# Side-chain substitutions in a minibinder against fructosamine kinase FrlD

The target is the fructosamine kinase FrlD from Enterobacterales.

Target sequence: MKTLITLGDNCVDVYPALNKAFSGGNAVNVAVYCTRYHLRPAYIGWVGDDEYGRQLRREMAAQGIDISHVHTKPGVTAQTFVTLRGNDRVLGQYIEGVMADFVAHRSGR

Starting binder sequence: GPPKDPDKHVEIIIDFSDILNKSKKERRKDRVKLAKRILKELRKQGLKPSVDDEMSIIWVPSKYTKEVVKIFDKIVQ

Computed backbone of the complex, before any changes:
Amino acid sequence: MKTLITLGDNCVDVYPALNKAFSGGNAVNVAVYCTRYHLRPAYIGWVGDDEYGRQLRREMAAQGIDISHVHTKPGVTAQTFVTLRGNDRVLGQYIEGVMADFVAHRSGR
Amino acid sequence: GPPKDPDKHVEIIIDFSDILNKSKKERRKDRVKLAKRILKELRKQGLKPSVDDEMSIIWVPSKYTKEVVKIFDKIVQ
């Protein structure tokens, strides 16, 4: 039996022109892809106590990811703002949110 | 290196590549720091981890899955 755990970044990709936001973060995306191979991955990380944190939790759980070790922390969920210029994604502001403390706390002293 | 029988192991992937307020070098440094902290605790508990050359993937025998999850809850909490 194979178990996969991913740790690390999450974010929402916010497209203001579309008035939409999508779950992202490469550690989360790896876990999502692994559900397609009949694995039940776990993702471990922090989300904010805002609507984007609730969206990330809902969407990971809906994909079959074990989120029982995702922690909600005071603050905003990490966000990357995306603008579309023709066929290109242009990355704008990055709001680190609660991920700032995740990296600092996990790197130790 | 990867274990001889990876299907009998928990695979742990650590990834900070989308933390965009930091350079690639800084993200790698922080990832390696976390990986080393995890490895230290896994070895302390005798869970026999292995790790890839980049310290981005850790493997632990599947029989220790409950212990691995407890360690991650403490480290990530």

All structures and outcomes here are predicted rather than measured, and real binding may differ.

## Trial 1: I19R

Binder loop residue I19 rests against target D9. With I19R, predicted binding improves over the starting design. The arginine keeps that contact, forms salt bridges with target D9 and E96, and hydrogen-bonds to the backbone of M99. A positive charge probably suits this acidic patch better than a hydrocarbon does, and the variant becomes the working design.

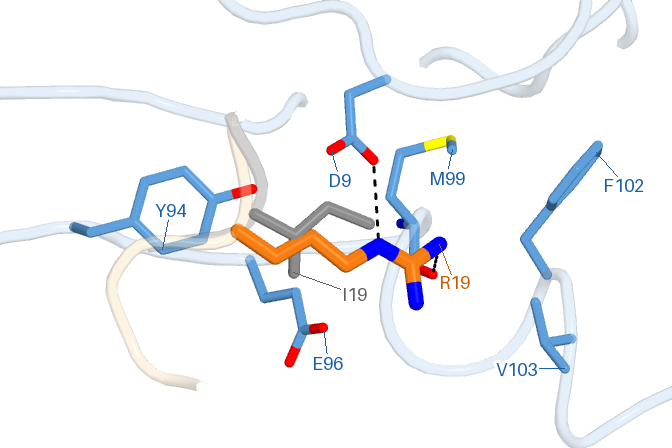
Binder substitution I19R, with the old side chain in gray, the new in orange, and target residues including D9, E96 and M99 in blue. Throughout, dashed lines are the polar contacts of just the one model drawn; some don't hold up in repeat predictions, and the text doesn't count them.

## Trial 2: V10M

V10, in the binder's first strand, lies against target T3 and I5. Carrying V10M, the binder is expected to engage the target as before. Methionine touches the same two residues, so its extra length seems to offer little. V10 stays.

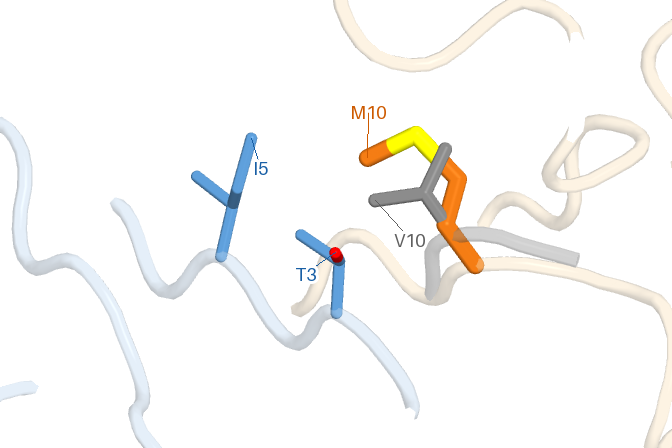
V10M beside target T3 and I5.

## Trial 3: K22H

Binder loop residue K22 forms a salt bridge with target E96. The computed verdict on K22H is essentially unchanged binding. Histidine only grazes target E96 and V103, while binder R19 gains a salt bridge with target D13. The lysine's bridge may be dispensable or compensated for, and the substitution is not kept.

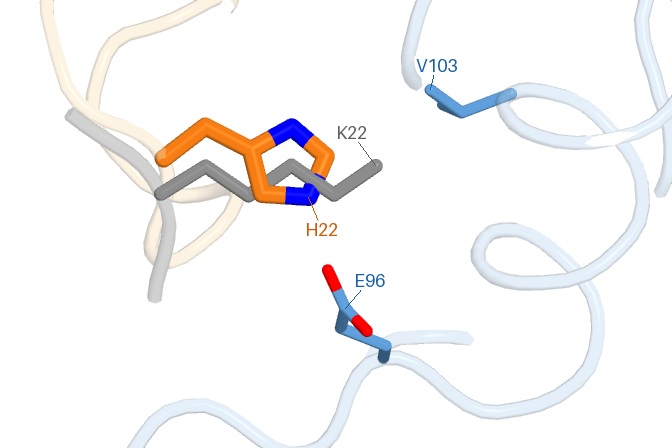
K22H with target E96 and V103.

## Trial 4: K33L

In the working design, K33 of the first helix has no stable contact with the target. Predicted affinity is retained with K33L. Leucine finds no lasting partner either, which probably explains the indifference. K33 remains.

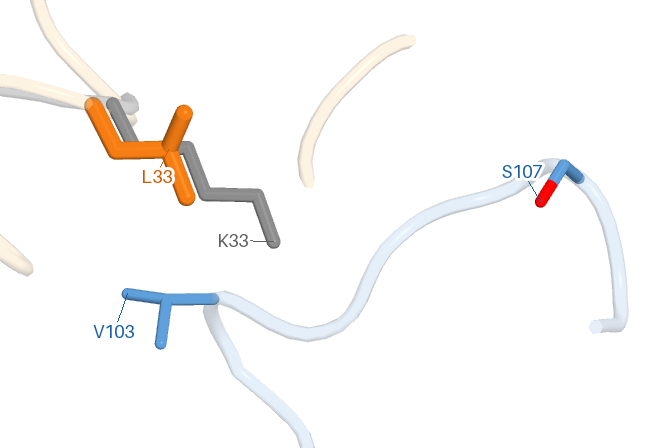
K33L near target V103 and S107.

## Trial 5: D7N

Binder loop residue D7 just brushes target K2. The D7N variant should bind about as well as the working design. Asparagine makes only marginal contact with target M1 and K2, suggesting that charge matters little here. It is not adopted.

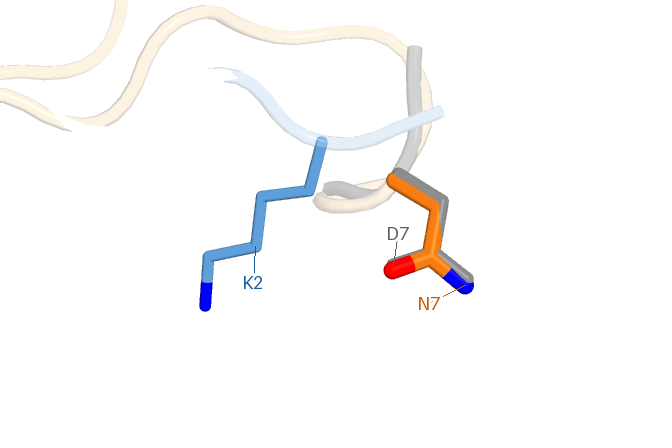
D7N near target K2.

## Trial 6: D15N and K22R

Binder strand residue D15 makes backbone hydrogen bonds with target L7 and D9, hydrogen-bonds to N26 and touches A27. Binder K22 pairs with target E96. With D15N and K22R, modelled binding holds steady.

N15 retains only the backbone pairing with target L7, R22 preserves the salt bridge, and binder S17 gains contacts with target D9 and N26. The loop may be trading comparable interactions. Neither substitution is carried forward.

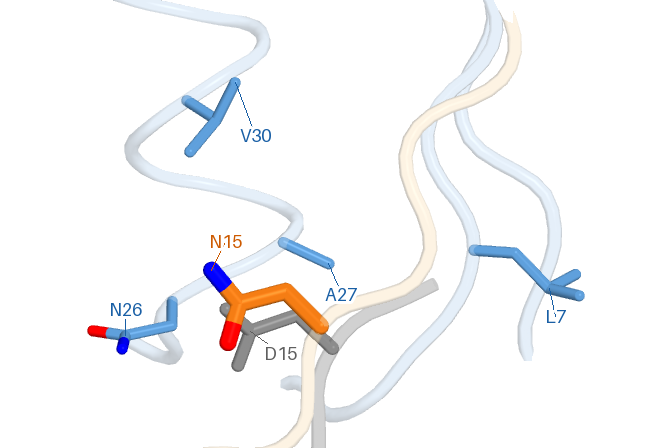
D15N among target L7, N26, A27 and V30.

## Trial 7: F16Y

F16, just past the binder's first strand, sits against target G8, D9, F102 and V103. With F16Y, the binder is predicted to bind less readily. Tyrosine keeps only G8 and V103, and binder D15 loses its hydrogen bond to target N26. The added hydroxyl probably fits poorly in this partly nonpolar site, so F16 stays.

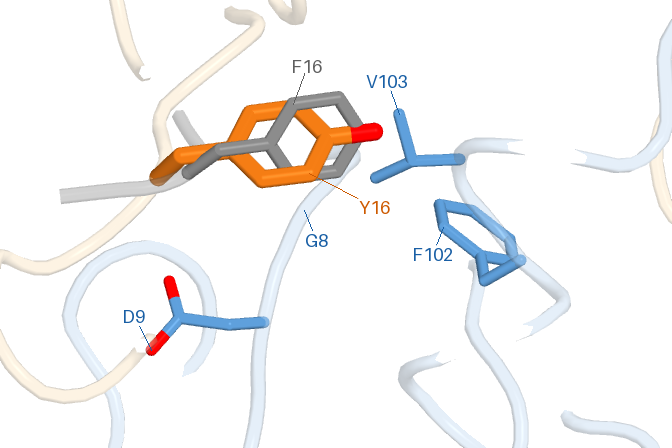
F16Y with target G8, D9, F102 and V103.

## Trial 8: D18N

Binder loop residue D18 contacts target D9, G25 and N26, placing its negative charge close to that of D9. The predicted verdict on D18N is no appreciable change in binding. Asparagine keeps D9 and G25 but loses N26, and binder R19 loses its bridge to target D9. These losses may cancel any relief of repulsion. D18 is retained.

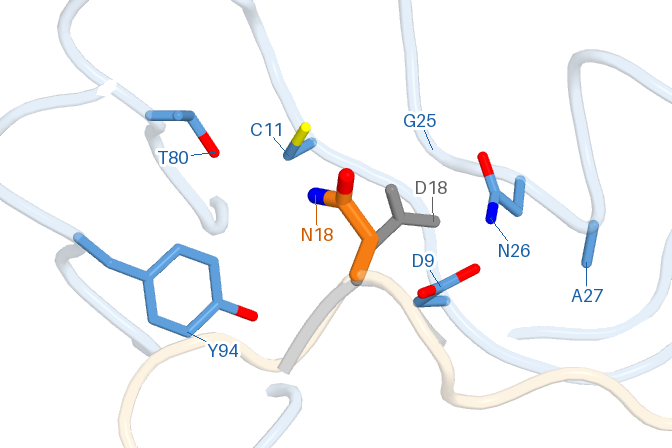
D18N among target residues including D9, G25 and N26.

## Trial 9: F16N

F16N removes the binder ring that meets target G8, D9, F102 and V103. Computed affinity is diminished relative to the working design. Asparagine scarcely reaches the target, and binder D15 loses hydrogen bonds to target D9 and N26. Taken with the tyrosine result, this suggests that the site prefers a bulky, wholly nonpolar side chain. F16 again stays.

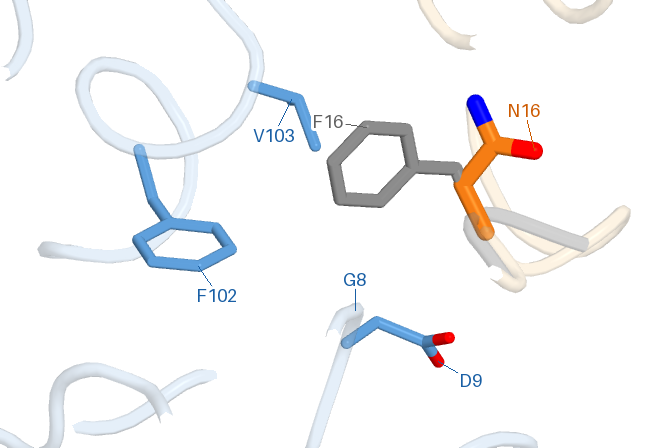
F16N with target G8, D9, F102 and V103.

## Trial 10: I14Y and L34F

Binder strand residue I14 leans on target L7, while L34, in the binder's first helix, lightly touches target L7 and F102. The variant with I14Y and L34F should bind less tightly than the working design.

Both new rings contact target L7, and F34 also reaches R106, but binder D15, F16 and N21 each lose a contact. Crowding is plausible, although this trial cannot assign it to either substitution. The pair is dropped.

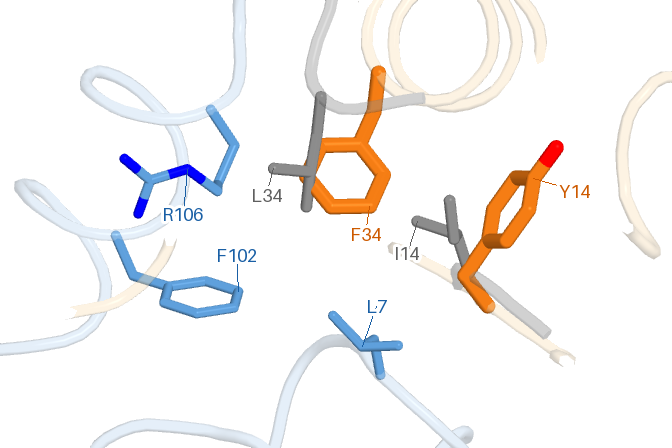
I14Y and L34F with target L7, F102 and R106.

## Trial 11: N21F and Q77L

Binder loop residue N21 touches target Y94 and hydrogen-bonds to E96; the binder's terminal Q77 rests on target H71. With N21F and Q77L, predicted binding stays level. F21 lies against both Y94 and E96 without the hydrogen bond, and L77 exchanges H71 for a backbone hydrogen bond to target K73. Gains and losses appear to balance, and neither substitution is kept.

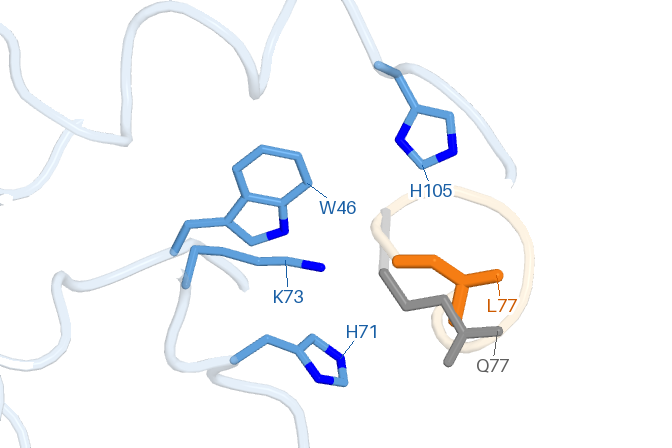
Q77L near target W46, H71, K73 and H105.

## Trial 12: V69F

V69, in the binder's second helix, touches only target H69. With V69F, the binder is expected to bind more readily. Phenylalanine keeps that contact and extends to target strand residues T3, I5 and A42, probably covering nonpolar surface that valine cannot reach. V69F joins I19R in the working design.

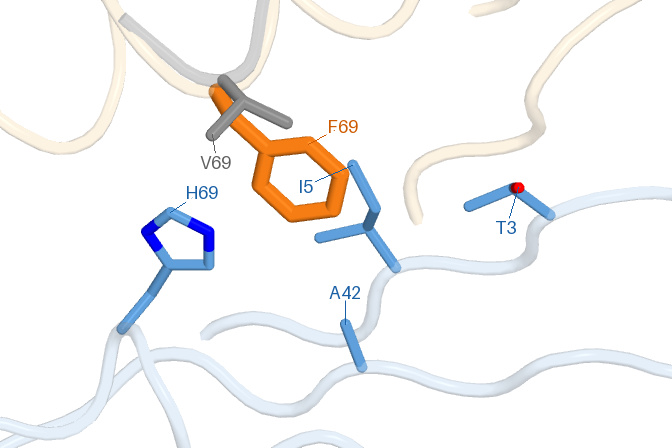
V69F with target T3, I5, A42 and H69.

## Trial 13: L34F

Binder L34, now resting on target L7, is substituted alone. The modelled verdict on L34F is roughly unchanged binding. The ring contacts target L7, F102 and R106, but binder I14 loses its own contact with L7, so one residue may simply displace another. This points to I14Y, alone or in combination, as the likelier liability in trial 10, though the background differs. L34 remains.

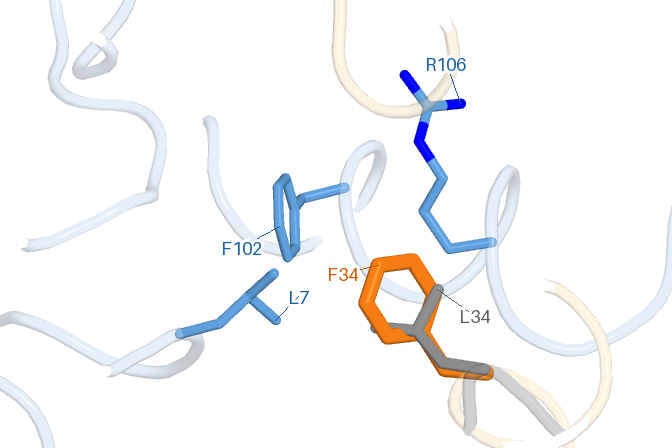
L34F with target L7, F102 and R106.

## Trial 14: D18N

D18N is repeated with F69 in place, where binder D18 still touches target D9, G25 and N26. Predicted affinity is again retained. As before, asparagine removes the like-charge pairing but gives up target N26, apparently an even exchange. The working design keeps D18.

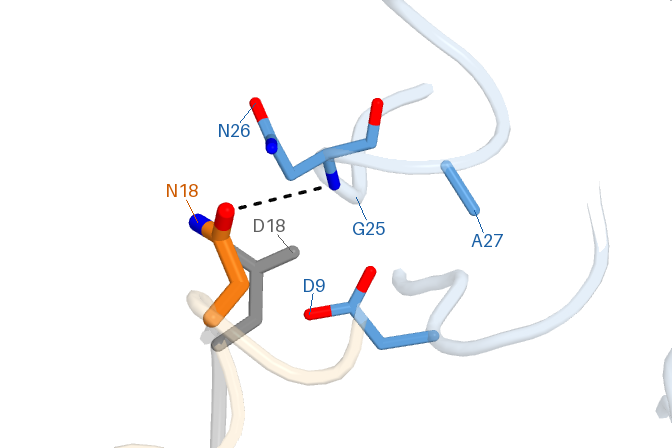
D18N with target D9, G25, N26 and A27.

## Trial 15: I13R and D30I

Binder strand residue I13 touches target L4 and pairs through its backbone with I5 and L7. D30, in the binder's first helix, meets target V103. The variant with I13R and D30I should bind more tightly than the working design.

Both positions keep their partners, while binder S17 gains hydrogen bonds to target D9 as binder D15 and D18 lose theirs. Isoleucine plausibly suits the nonpolar V103 better than aspartate, and arginine's aliphatic stem can still cover L4. Their contributions cannot be separated, and both are carried forward.

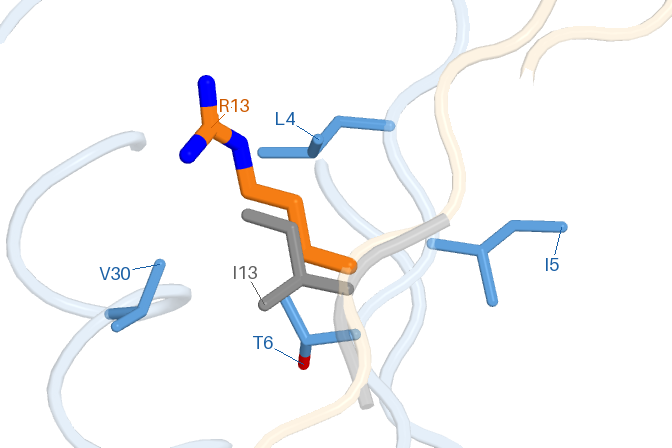
I13R with target L4, I5, T6 and V30.

## Trial 16: K63E

Binder loop residue K63 makes no persistent contact with the target. With K63E, computed binding improves over the working design. Glutamate makes none either, so contacts do not explain the gain; an effect on overall charge or on the binder's fold is possible. K63E is kept.

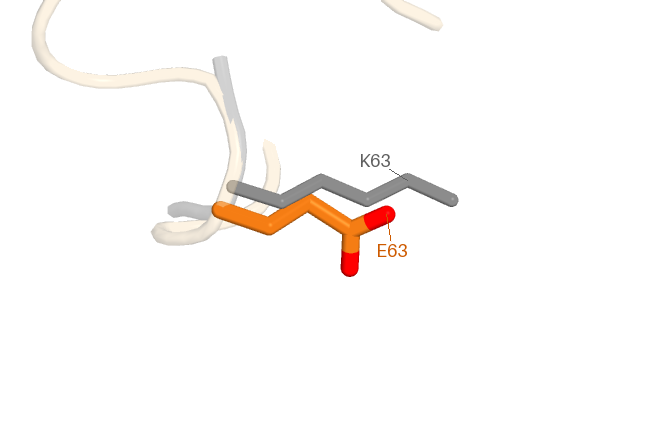
K63E, with no target residue close enough to be drawn.

## Trial 17: F69Y

Binder F69 covers target T3, I5, A42 and H69. With F69Y, the binder is predicted to engage the target less readily. Tyrosine loses T3 and gains target I44, keeping the other contacts. Placing a hydroxyl against this largely nonpolar patch probably carries a desolvation cost. F69 stays.

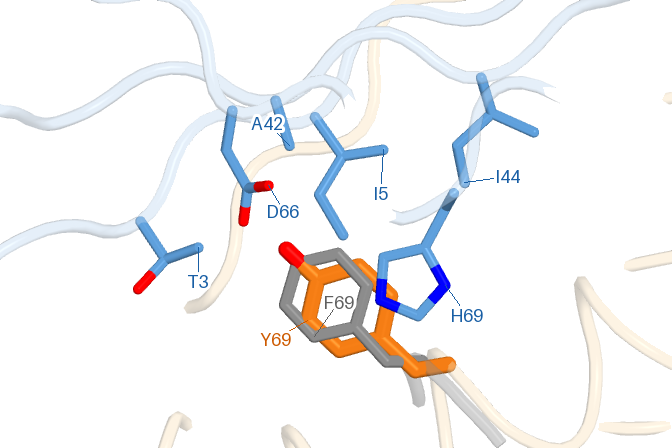
F69Y among target residues including T3, I5, A42, I44 and H69.

## Trial 18: P6A

P6, in the binder's N-terminal loop, only skims target K2. The predicted verdict on P6A is binding much as before. Alanine is equally peripheral, suggesting that the position contributes little, and it is not adopted.

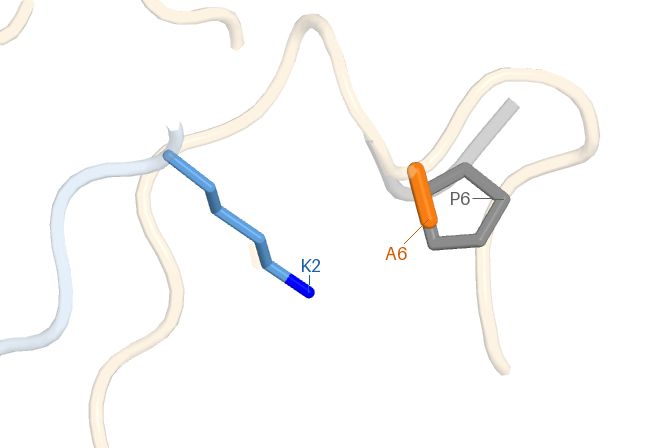
P6A near target K2.

## Trial 19: I14L and R19N

Binder I14 touches target L7. Binder R19 now lies against target C11, T80 and L91 and forms a salt bridge with D13, despite the nearby positive charge of target R89. With I14L and R19N, modelled affinity falls below that of the working design.

L14 still meets L7, but N19 loses the salt bridge and makes only glancing contacts. Losing the arginine is the likelier cause, although the pairing leaves this unproven. Neither substitution is kept.

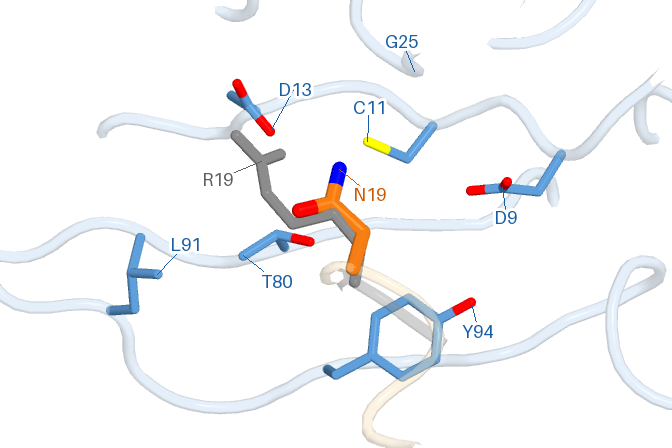
R19N among target residues including C11, D13, T80 and L91.

## The final design and what the predictions favor

The best design overall carries I13R, I19R, D30I, K63E and V69F, and is predicted to bind far better than the starting design.

Final binder sequence: GPPKDPDKHVEIRIDFSDRLNKSKKERRKIRVKLAKRILKELRKQGLKPSVDDEMSIIWVPSEYTKEVFKIFDKIVQ

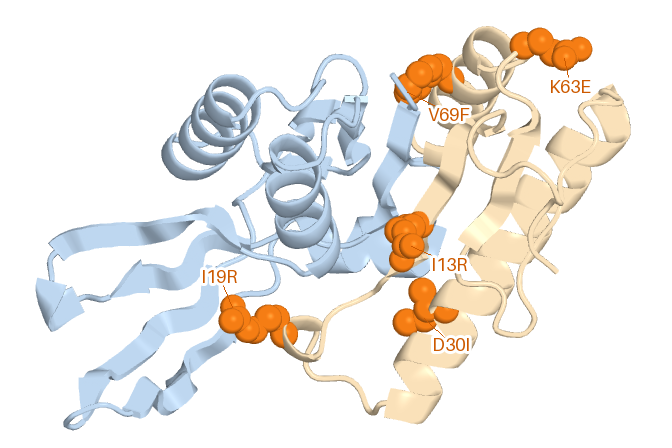
The final complex, with the target in pale blue, the binder in pale orange, and side chains that differ from the start as orange spheres.

The modelled interface rests on binder strand residues 10 to 15, which pair through the backbone with target T3, I5 and L7. Binder F72 and V76, untested here, add nonpolar contacts around target L7 and I44.

On this framework, the predictions favor phenylalanine at binder position 16, against target G8 and F102, and at position 69, over target I5 and A42. They also favor a long, positive side chain at binder position 19, within reach of the target's acidic residues. Binder R13 and I30 are favored as a pair, and E63 for reasons the contacts do not reveal.

The predictions disfavor tyrosine at binder positions 16 and 69, asparagine at 16, and the combinations I14Y with L34F and I14L with R19N. Added bulk appears most useful where it reaches uncovered nonpolar surface without displacing a neighbor or burying a polar group.